Mutating a nanobody against a DUF4440 domain-containing protein

The target was a DUF4440 domain-containing protein from Bacteroidota.

Target sequence: MSSIILNEQKILDIENQLREAMQKSDVGILDQLLHDDLLFVLSDGEVITKEMDLETHRSGNLVLEEITSSIDSVKQIGENVVVTLSSKIKGKMLEQNFEGNFRYLRVWKMFDGQLKVIAGSCVAI

Starting nanobody, numbered sequentially along the chain: QVQLVESGGGLVQPGGSLRLSCAASGFTVRTGVVGWYRQAPGKQRELVARFFGLIPAEYADSVKGRFTISGDNAKNTVYLQMNSLKPEDTAVYYCNAIPEDPYEPGKIVEYWGQGTQVTVSS

Structure prediction before any mutation:
């Protein structure tokens, strides 16, 4: 297993790539960054899949207008990197405004030289 | 055809609990903006709680900590768990949705259920 993902700057860069892809609804980049079998736990406890997340972006109904993020912690555990971060997010869903502060947990894993999210959750803060 | 069918209303004592359900058809609840509004006699209809697809819910200040909205994607149903009910929660509760329309992107149409009465009375 490669250890090339160990420095904080590399993790900051990949989290920034994910954030930019979400803000641009770049489904192609999101597809590359998200593992096909990933599971997310939403703040109400419902579990969603990668395809549900991609479809939200593909639809054009979600517009993420502002995402300000700060990494809270980064832990490498074997071949996985666990990241927690805090985000302030403003946007629209079906033209309905929303705004909130969220704590995310994401697990990244290296696959053939590329990091992908394999699991995550968020809560409102 | 979009349809919203509420259930779970009734009479309850102060401090009690009720769970409202909104069974949706004609769209997927987790791709829409879906929630609950209420209207007491002589008052304007007000937001109680709603979620924005996969984005976490917003709540009216008067119900925070007591009410919880959740989705059940397998049943295409939205719930409102109402705890610590107060007389001022007495109202008709309406399920509301702005569904995704994959054939007409950008189309915004708001749908309402017929409402379910919640009465909190000592």
């Amino acid at each position: 297993m490669s250890s090339i993902i160990l420095n904080e700057q590399k993790i900051l860069d990949i989290e920034n790539q994910l954030r930019e892809a979400m803000q641009k609804s770049d489904v192609g980049i999101l597809d590359q960054l998200l593992h096909d079998d990933l599971l997310f736990v939403l703040s109400d406890g419902e579990v969603i899949t990668k395809e549900m997340d991609l479809e939200t972006h593909r639809s054009g109904n979600l517009v993420l207008e502002e995402i300000t993020s700060s990494i809270d912690s980064v832990k490498q555990i074997g071949e996985n990197v666990v990241v927690t971060l805090s985000s302030k997010i403003k946007g629209k869903m079906l033209e309905q405004n929303f705004e909130g502060n969220f704590r995310y947990l994401r697990v990244w894993k290296m696959f053939d030289g590329q990091l992908k999210v394999i699991a995550g959750s968020c809560v409102a803060i | 055809q979009v349809q919203l069918v509420e259930s779970g209303g009734g009479l309850v004592q102060p401090g009690g609990s009720l769970r409202l359900s909104c069974a949706a058809s004609g769209f997927t609840v987790r791709t829409g903006v879906v929630g609950w509004y209420r209207q007491a006699p002589g008052k304007q209809r007000e937001l109680v709680a709603r979620f924005f697809g996969l984005i976490p819910a917003e709540y009216a200040d008067s119900v925070k900590g007591r009410f919880t909205i959740s989705g059940d994607n397998a049943k295409n149903t939205v719930y409102l768990q109402m705890n610590s009910l107060k007389p001022e929660d007495t109202a008709v509760y309406y399920c509301n949705a702005i569904p995704e329309d994959p054939y007409e992107p950008g189309k915004i149409v708001e749908y309402w259920g017929q409402g379910t009465q919640v009465t909190v009375s000592s």

All structures and binding outcomes described here were computed rather than measured.

The first mutant carried Leu54Gly in CDR2, where the leucine had rested against the target's Leu42 and Ile48. With this mutation applied, predicted binding was greatly reduced. The nanobody could no longer be placed reliably on the target. Glycine probably left a hydrophobic patch uncovered and made the loop more flexible.

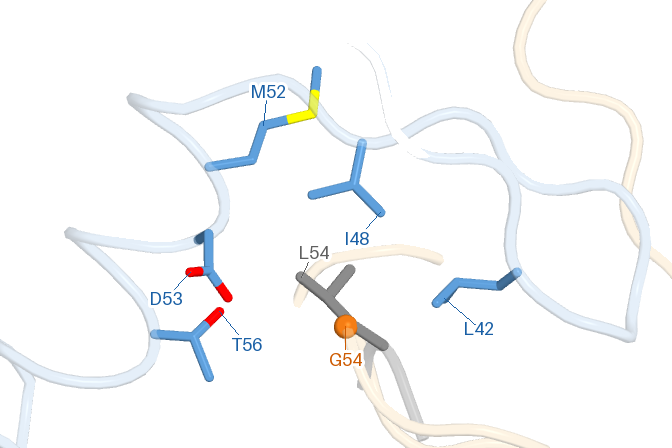
Leu54Gly, with the old side chain in gray, the new residue in orange and target Leu42, Ile48, Met52, Asp53 and Thr56 in blue. Throughout, dashed lines are the polar contacts of just the one model drawn; a bond that most other predictions lack is treated as absent in the text.

The next mutant combined Val33Thr in CDR1 with Pro56Glu in CDR2. The valine had touched target Met93, Leu94 and Gln96, and the proline target Ser43 and Phe102. Owing to the pair, the modelled complex weakened sharply, and no dependable binding orientation emerged. Both mutations put polar groups against largely nonpolar surface, but their effects could not be separated.

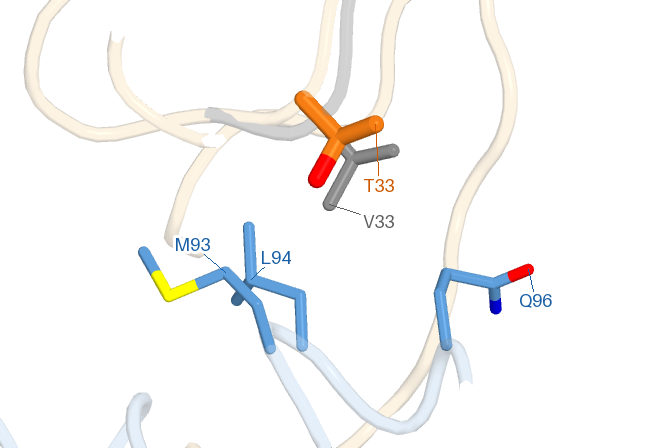
Val33Thr, overlaid on the earlier design's pose, with target Met93, Leu94 and Gln96.

Arg50Ser shortened a CDR2 residue that had hydrogen-bonded to target Gln96. The change left predicted affinity about the same and was not kept. Serine made no consistent contact, but the nanobody's Glu58 now met target Phe98 and hydrogen-bonded to the backbone of target Glu99, which may have offset the loss.

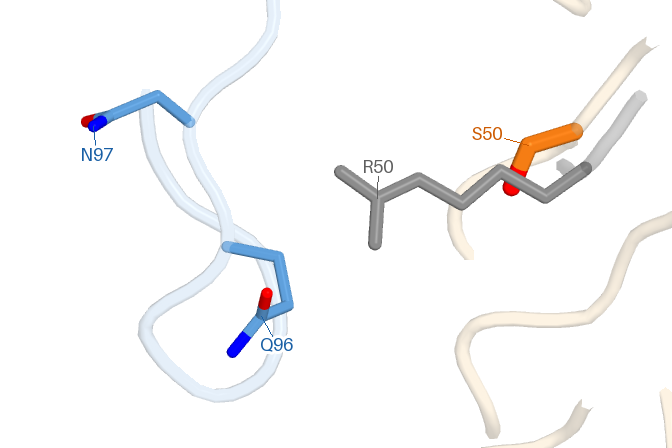
Arg50Ser with target Gln96 and Asn97.

Glu100Gln removed the charge from a CDR3 residue that had hydrogen-bonded to target Asn61. Its computed effect was unfavorable for binding. Glutamine bonded to target Ser59 and Asn61 and also touched Met93 and Leu94. Elsewhere, however, nanobody Arg30 lost its salt bridge to target Glu46, and framework Ser70 lost contact with target Asp44. The local gains may have come at the expense of better interactions across the interface.

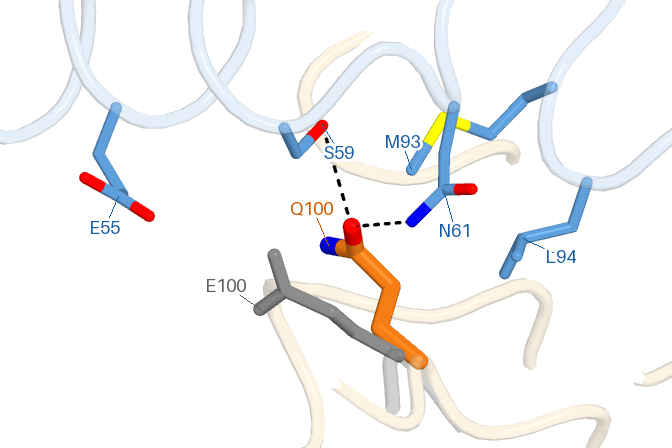
Glu100Gln with target Glu55, Ser59, Asn61, Met93 and Leu94.

Gly53Ile added a branched side chain in CDR2, where glycine had only grazed target Met93. With isoleucine in place, binding was predicted to decline. The new residue merely brushed target Ile48, Met52, Thr56 and Met93. Nanobody Arg50 and Leu54 gained contacts, but Arg30, Phe52 and Pro56 parted from target Leu42, Gln96 and Ser43, respectively. The added bulk probably shifted the loop without finding a snug place of its own.

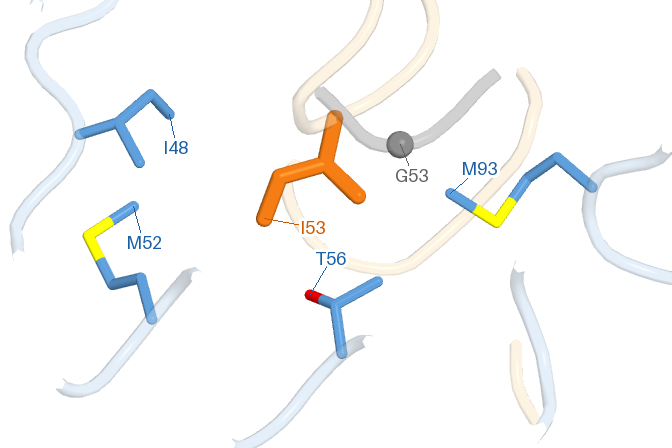
Gly53Ile with target Ile48, Met52, Thr56 and Met93.

Arg30Ile in CDR1 came together with Glu100His in CDR3. The arginine had lain against target Leu42 and formed salt bridges with Asp44 and Glu46, while the glutamate had bonded to target Asn61. These mutations left the modelled complex much weaker, with no trustworthy placement of the nanobody. Lost charge pairing was a plausible cause, though the histidine could also have contributed.

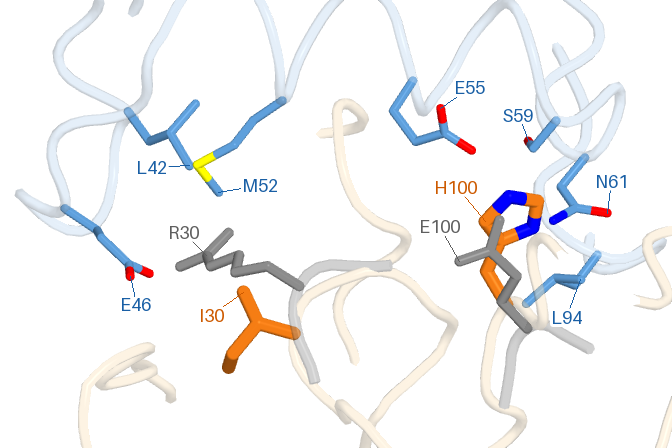
Arg30Ile and Glu100His, overlaid on the earlier design's pose, with target residues including Leu42, Glu46 and Asn61.

Thr31Ala in CDR1 was paired with Ile108Val in CDR3. The threonine had lightly touched target Met93 and Leu94, and the isoleucine had sat against target Leu94 and Glu95. Together the changes increased the nanobody's predicted affinity, and this mutant replaced the starting design as the current lead. Alanine kept the same faint contacts, while valine retained only target Glu95, so the contacts did not explain the gain.

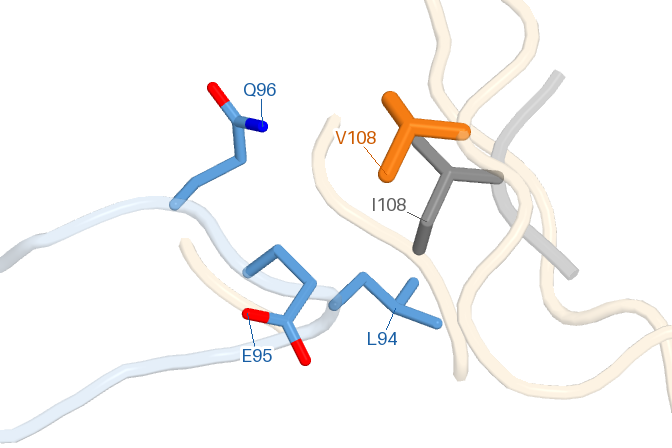
Ile108Val with target Leu94, Glu95 and Gln96.

Pro99Ile altered a CDR3 residue that had just reached target Leu94. The computed effect was favorable for binding, and the mutation joined Thr31Ala and Ile108Val in the current lead. Isoleucine touched that leucine just as lightly, while nanobody Arg30 and Ile98 lost contact with target Leu42 and Leu94, respectively. Again the contacts offered no explanation, although removing proline's backbone constraint may have let CDR3 settle better.

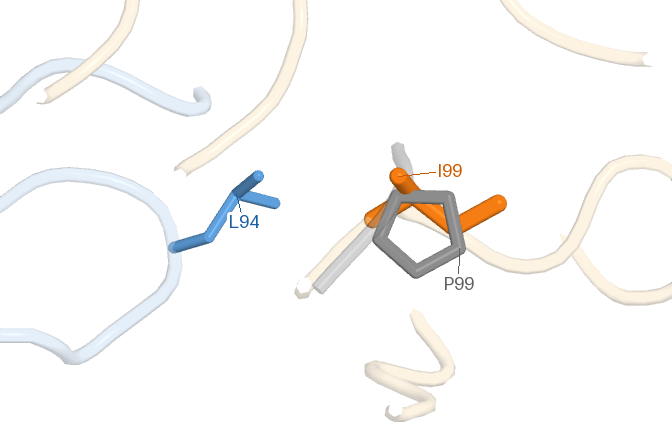
Pro99Ile with target Leu94.

Ala31Arg and Glu100Phe enlarged residues in CDR1 and CDR3. The alanine had skimmed target Met93 and Leu94, and the glutamate had bonded to target Asn61. With both applied, expected binding fell steeply. Arginine formed a salt bridge with target Glu55 and a backbone hydrogen bond with Asn61, while phenylalanine leaned on target Asn61 and Leu94. The glutamate's hydrogen bond was gone, however, and nanobody Ile55 left target Leu62. The larger side chains may have disturbed the overall fit more than a new salt bridge could repay.

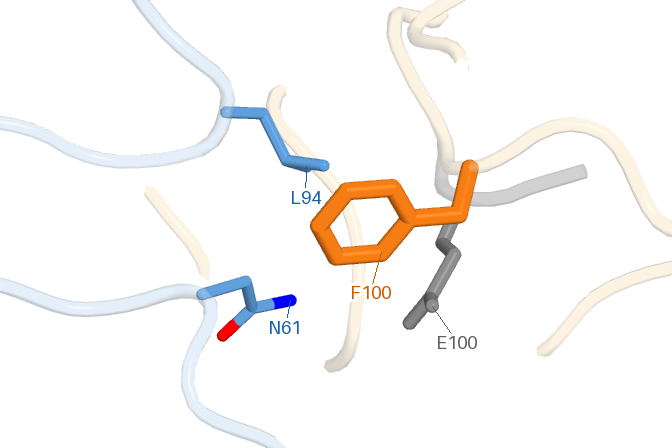
Glu100Phe with target Asn61 and Leu94.

Gly53Glu placed a charge at the CDR2 position that had grazed target Met93. Owing to this mutation, the predicted complex weakened greatly. Glutamate made only glancing contact with target Ile48, Met52 and Thr56. Nanobody Leu54 gained neighbors and Arg50 switched from target Gln96 to the Asn97 backbone, but nanobody Arg30 lost its bridge to target Asp44, and nanobody Val33 left target Gln96. As with isoleucine, a side chain here seemed to displace its surroundings, perhaps with an added cost for partly burying a charge.

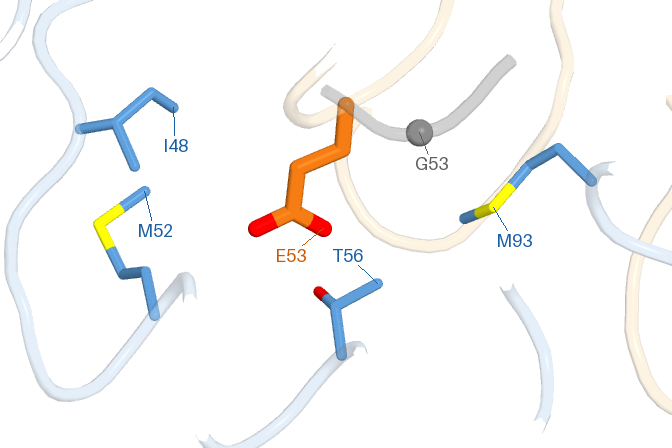
Gly53Glu with target Ile48, Met52, Thr56 and Met93.

Val108Ile restored the original CDR3 residue at a position that, in the current lead, touched both target Leu94 and Glu95. The change did not appreciably alter predicted affinity, and valine stayed. Isoleucine met the same residues, so its extra carbon appeared to matter little. This hinted that Thr31Ala had contributed to the earlier gain, but that mutation was never tested alone, and position 99 had since changed.

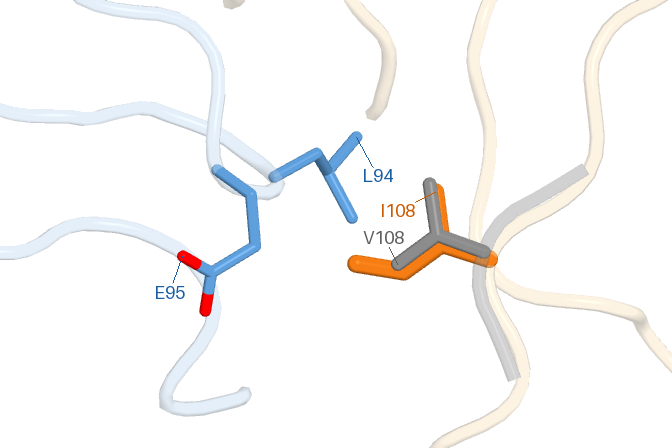
Val108Ile with target Leu94 and Glu95.

Gly32Asp in CDR1 was combined with Gly53Glu in CDR2. Both glycines had been in faint contact with target Met93, and the first also with target Leu94. The computed effect was strongly unfavorable for binding, and no reliable arrangement of the complex emerged. Acidic groups probably suited this nonpolar surface poorly, although Gly53Glu had been so damaging alone that the aspartate's role remained unclear.

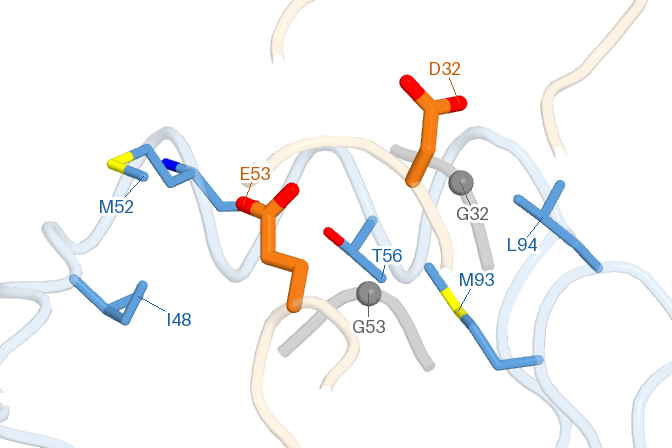
Gly32Asp and Gly53Glu with target Ile48, Met52, Thr56, Met93 and Leu94.

Pro56Glu then appeared by itself, replacing the CDR2 proline that lay against target Ser43 and Phe102. With glutamate there, predicted binding was greatly reduced. The new residue touched only target Phe102, and nanobody Leu54 lost target Leu42. Proline probably both shaped the loop and gave the aromatic ring a nonpolar partner. This mutation might have sufficed to explain the earlier result with Val33Thr, leaving threonine's effect unknown.

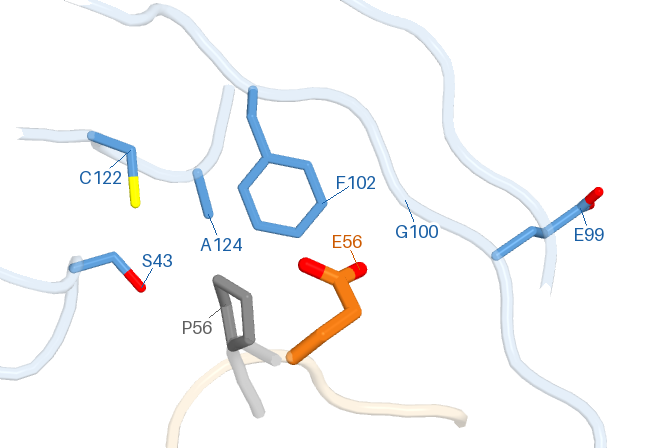
Pro56Glu with target residues including Ser43, Phe102 and Cys122.

Ile55Tyr introduced an aromatic ring in CDR2, where isoleucine had contacted target Leu62 and Phe98. After this mutation the modelled complex stayed about as strong as before, and isoleucine was retained. Tyrosine kept those partners and reached target Leu64 and Ile89, while nanobody Leu54 picked up target Asp53. This hydrophobic patch apparently had room for a larger residue, but the extra contact brought no clear benefit.

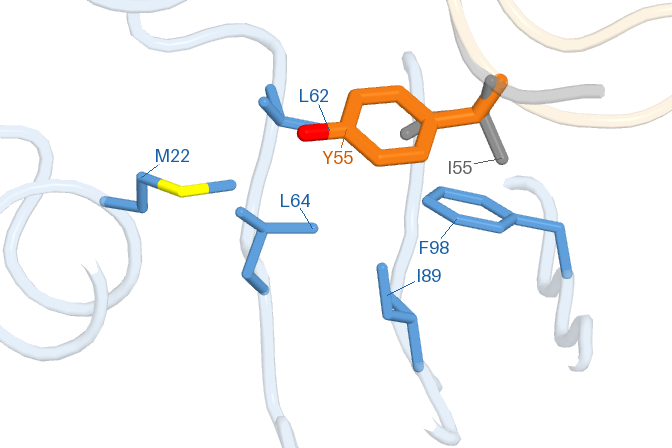
Ile55Tyr with target Met22, Leu62, Leu64, Ile89 and Phe98.

Arg30Phe in CDR1 was paired with Leu54Met in CDR2. In the current lead, the arginine bridged to target Asp44 and Glu46 and touched Met52, while the leucine nestled among target Leu42, Ile48 and Met52. The changes markedly decreased the nanobody's predicted affinity. Phenylalanine lay against target Ile48 and Met52, and methionine moved to target Asp53, Thr56 and Leu62. Losing the salt bridges, the leucine's fit or both could have been responsible.

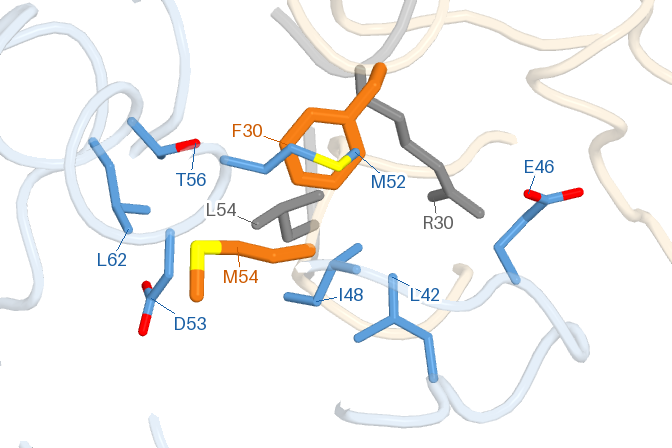
Arg30Phe and Leu54Met with target Leu42, Glu46, Ile48, Met52, Asp53, Thr56 and Leu62.

Arg30Tyr replaced the same salt-bridging arginine, this time alongside Phe52Trp in CDR2, where phenylalanine had touched target Met93, Gln96 and Phe98. The computed effect was highly unfavorable for binding. Tryptophan kept those partners, but tyrosine held only target Met52. Among other shifts, nanobody Leu54 traded target Leu42 and Met52 for Asp53 and Thr56. The missing salt bridges were again a likely factor, though the bulkier tryptophan could also have moved the loop.

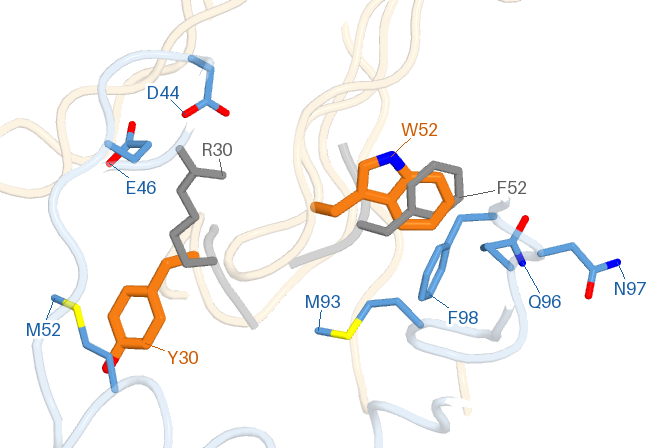
Arg30Tyr and Phe52Trp with target residues including Asp44, Glu46, Met52, Met93, Gln96 and Phe98.

The best design overall carried Thr31Ala, Pro99Ile and Ile108Val. It was predicted to bind far better than the starting nanobody, and its interface was modelled with confidence.

Final sequence: QVQLVESGGGLVQPGGSLRLSCAASGFTVRAGVVGWYRQAPGKQRELVARFFGLIPAEYADSVKGRFTISGDNAKNTVYLQMNSLKPEDTAVYYCNAIIEDPYEPGKVVEYWGQGTQVTVSS

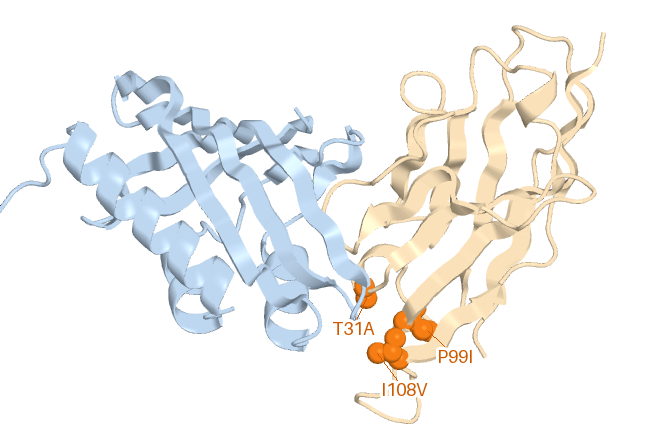
The whole final complex, with the target in pale blue, the nanobody in pale orange and the side chains that differ from the start as orange spheres.

Taken together, the predictions favored a binder with a hydrophobic CDR2. Its Phe52 lay against target Met93, Gln96 and Phe98, its Leu54 against target Leu42, Ile48 and Met52, and its Pro56 against target Ser43 and Phe102. Either isoleucine or tyrosine served at binder position 55, facing target Leu62 and Phe98, while position 53 was best left as glycine.

Around this core, they favored keeping binder Arg30 opposite target Asp44 and Glu46, although that arginine was only ever replaced in double mutants. The same acidic residues made backbone hydrogen bonds with framework Gly71 and Asn73. Binder Glu100, facing target Asn61, was preferred even to glutamine, whereas binder Arg50 appeared replaceable. Along the target stretch from Met93 to Gln96, the best design presented nonpolar residues: Ala31, Val33, Ile98, Ile99 and Val108, with isoleucine about as good at 108.

The predictions argued against stripping the side chain from binder Leu54, adding bulk at position 53, putting an acid at 53 or 56, or enlarging 31 and 100 together. Their gains came from modest changes at the margins of the interface that left the CDR2 packing and the salt bridges in place.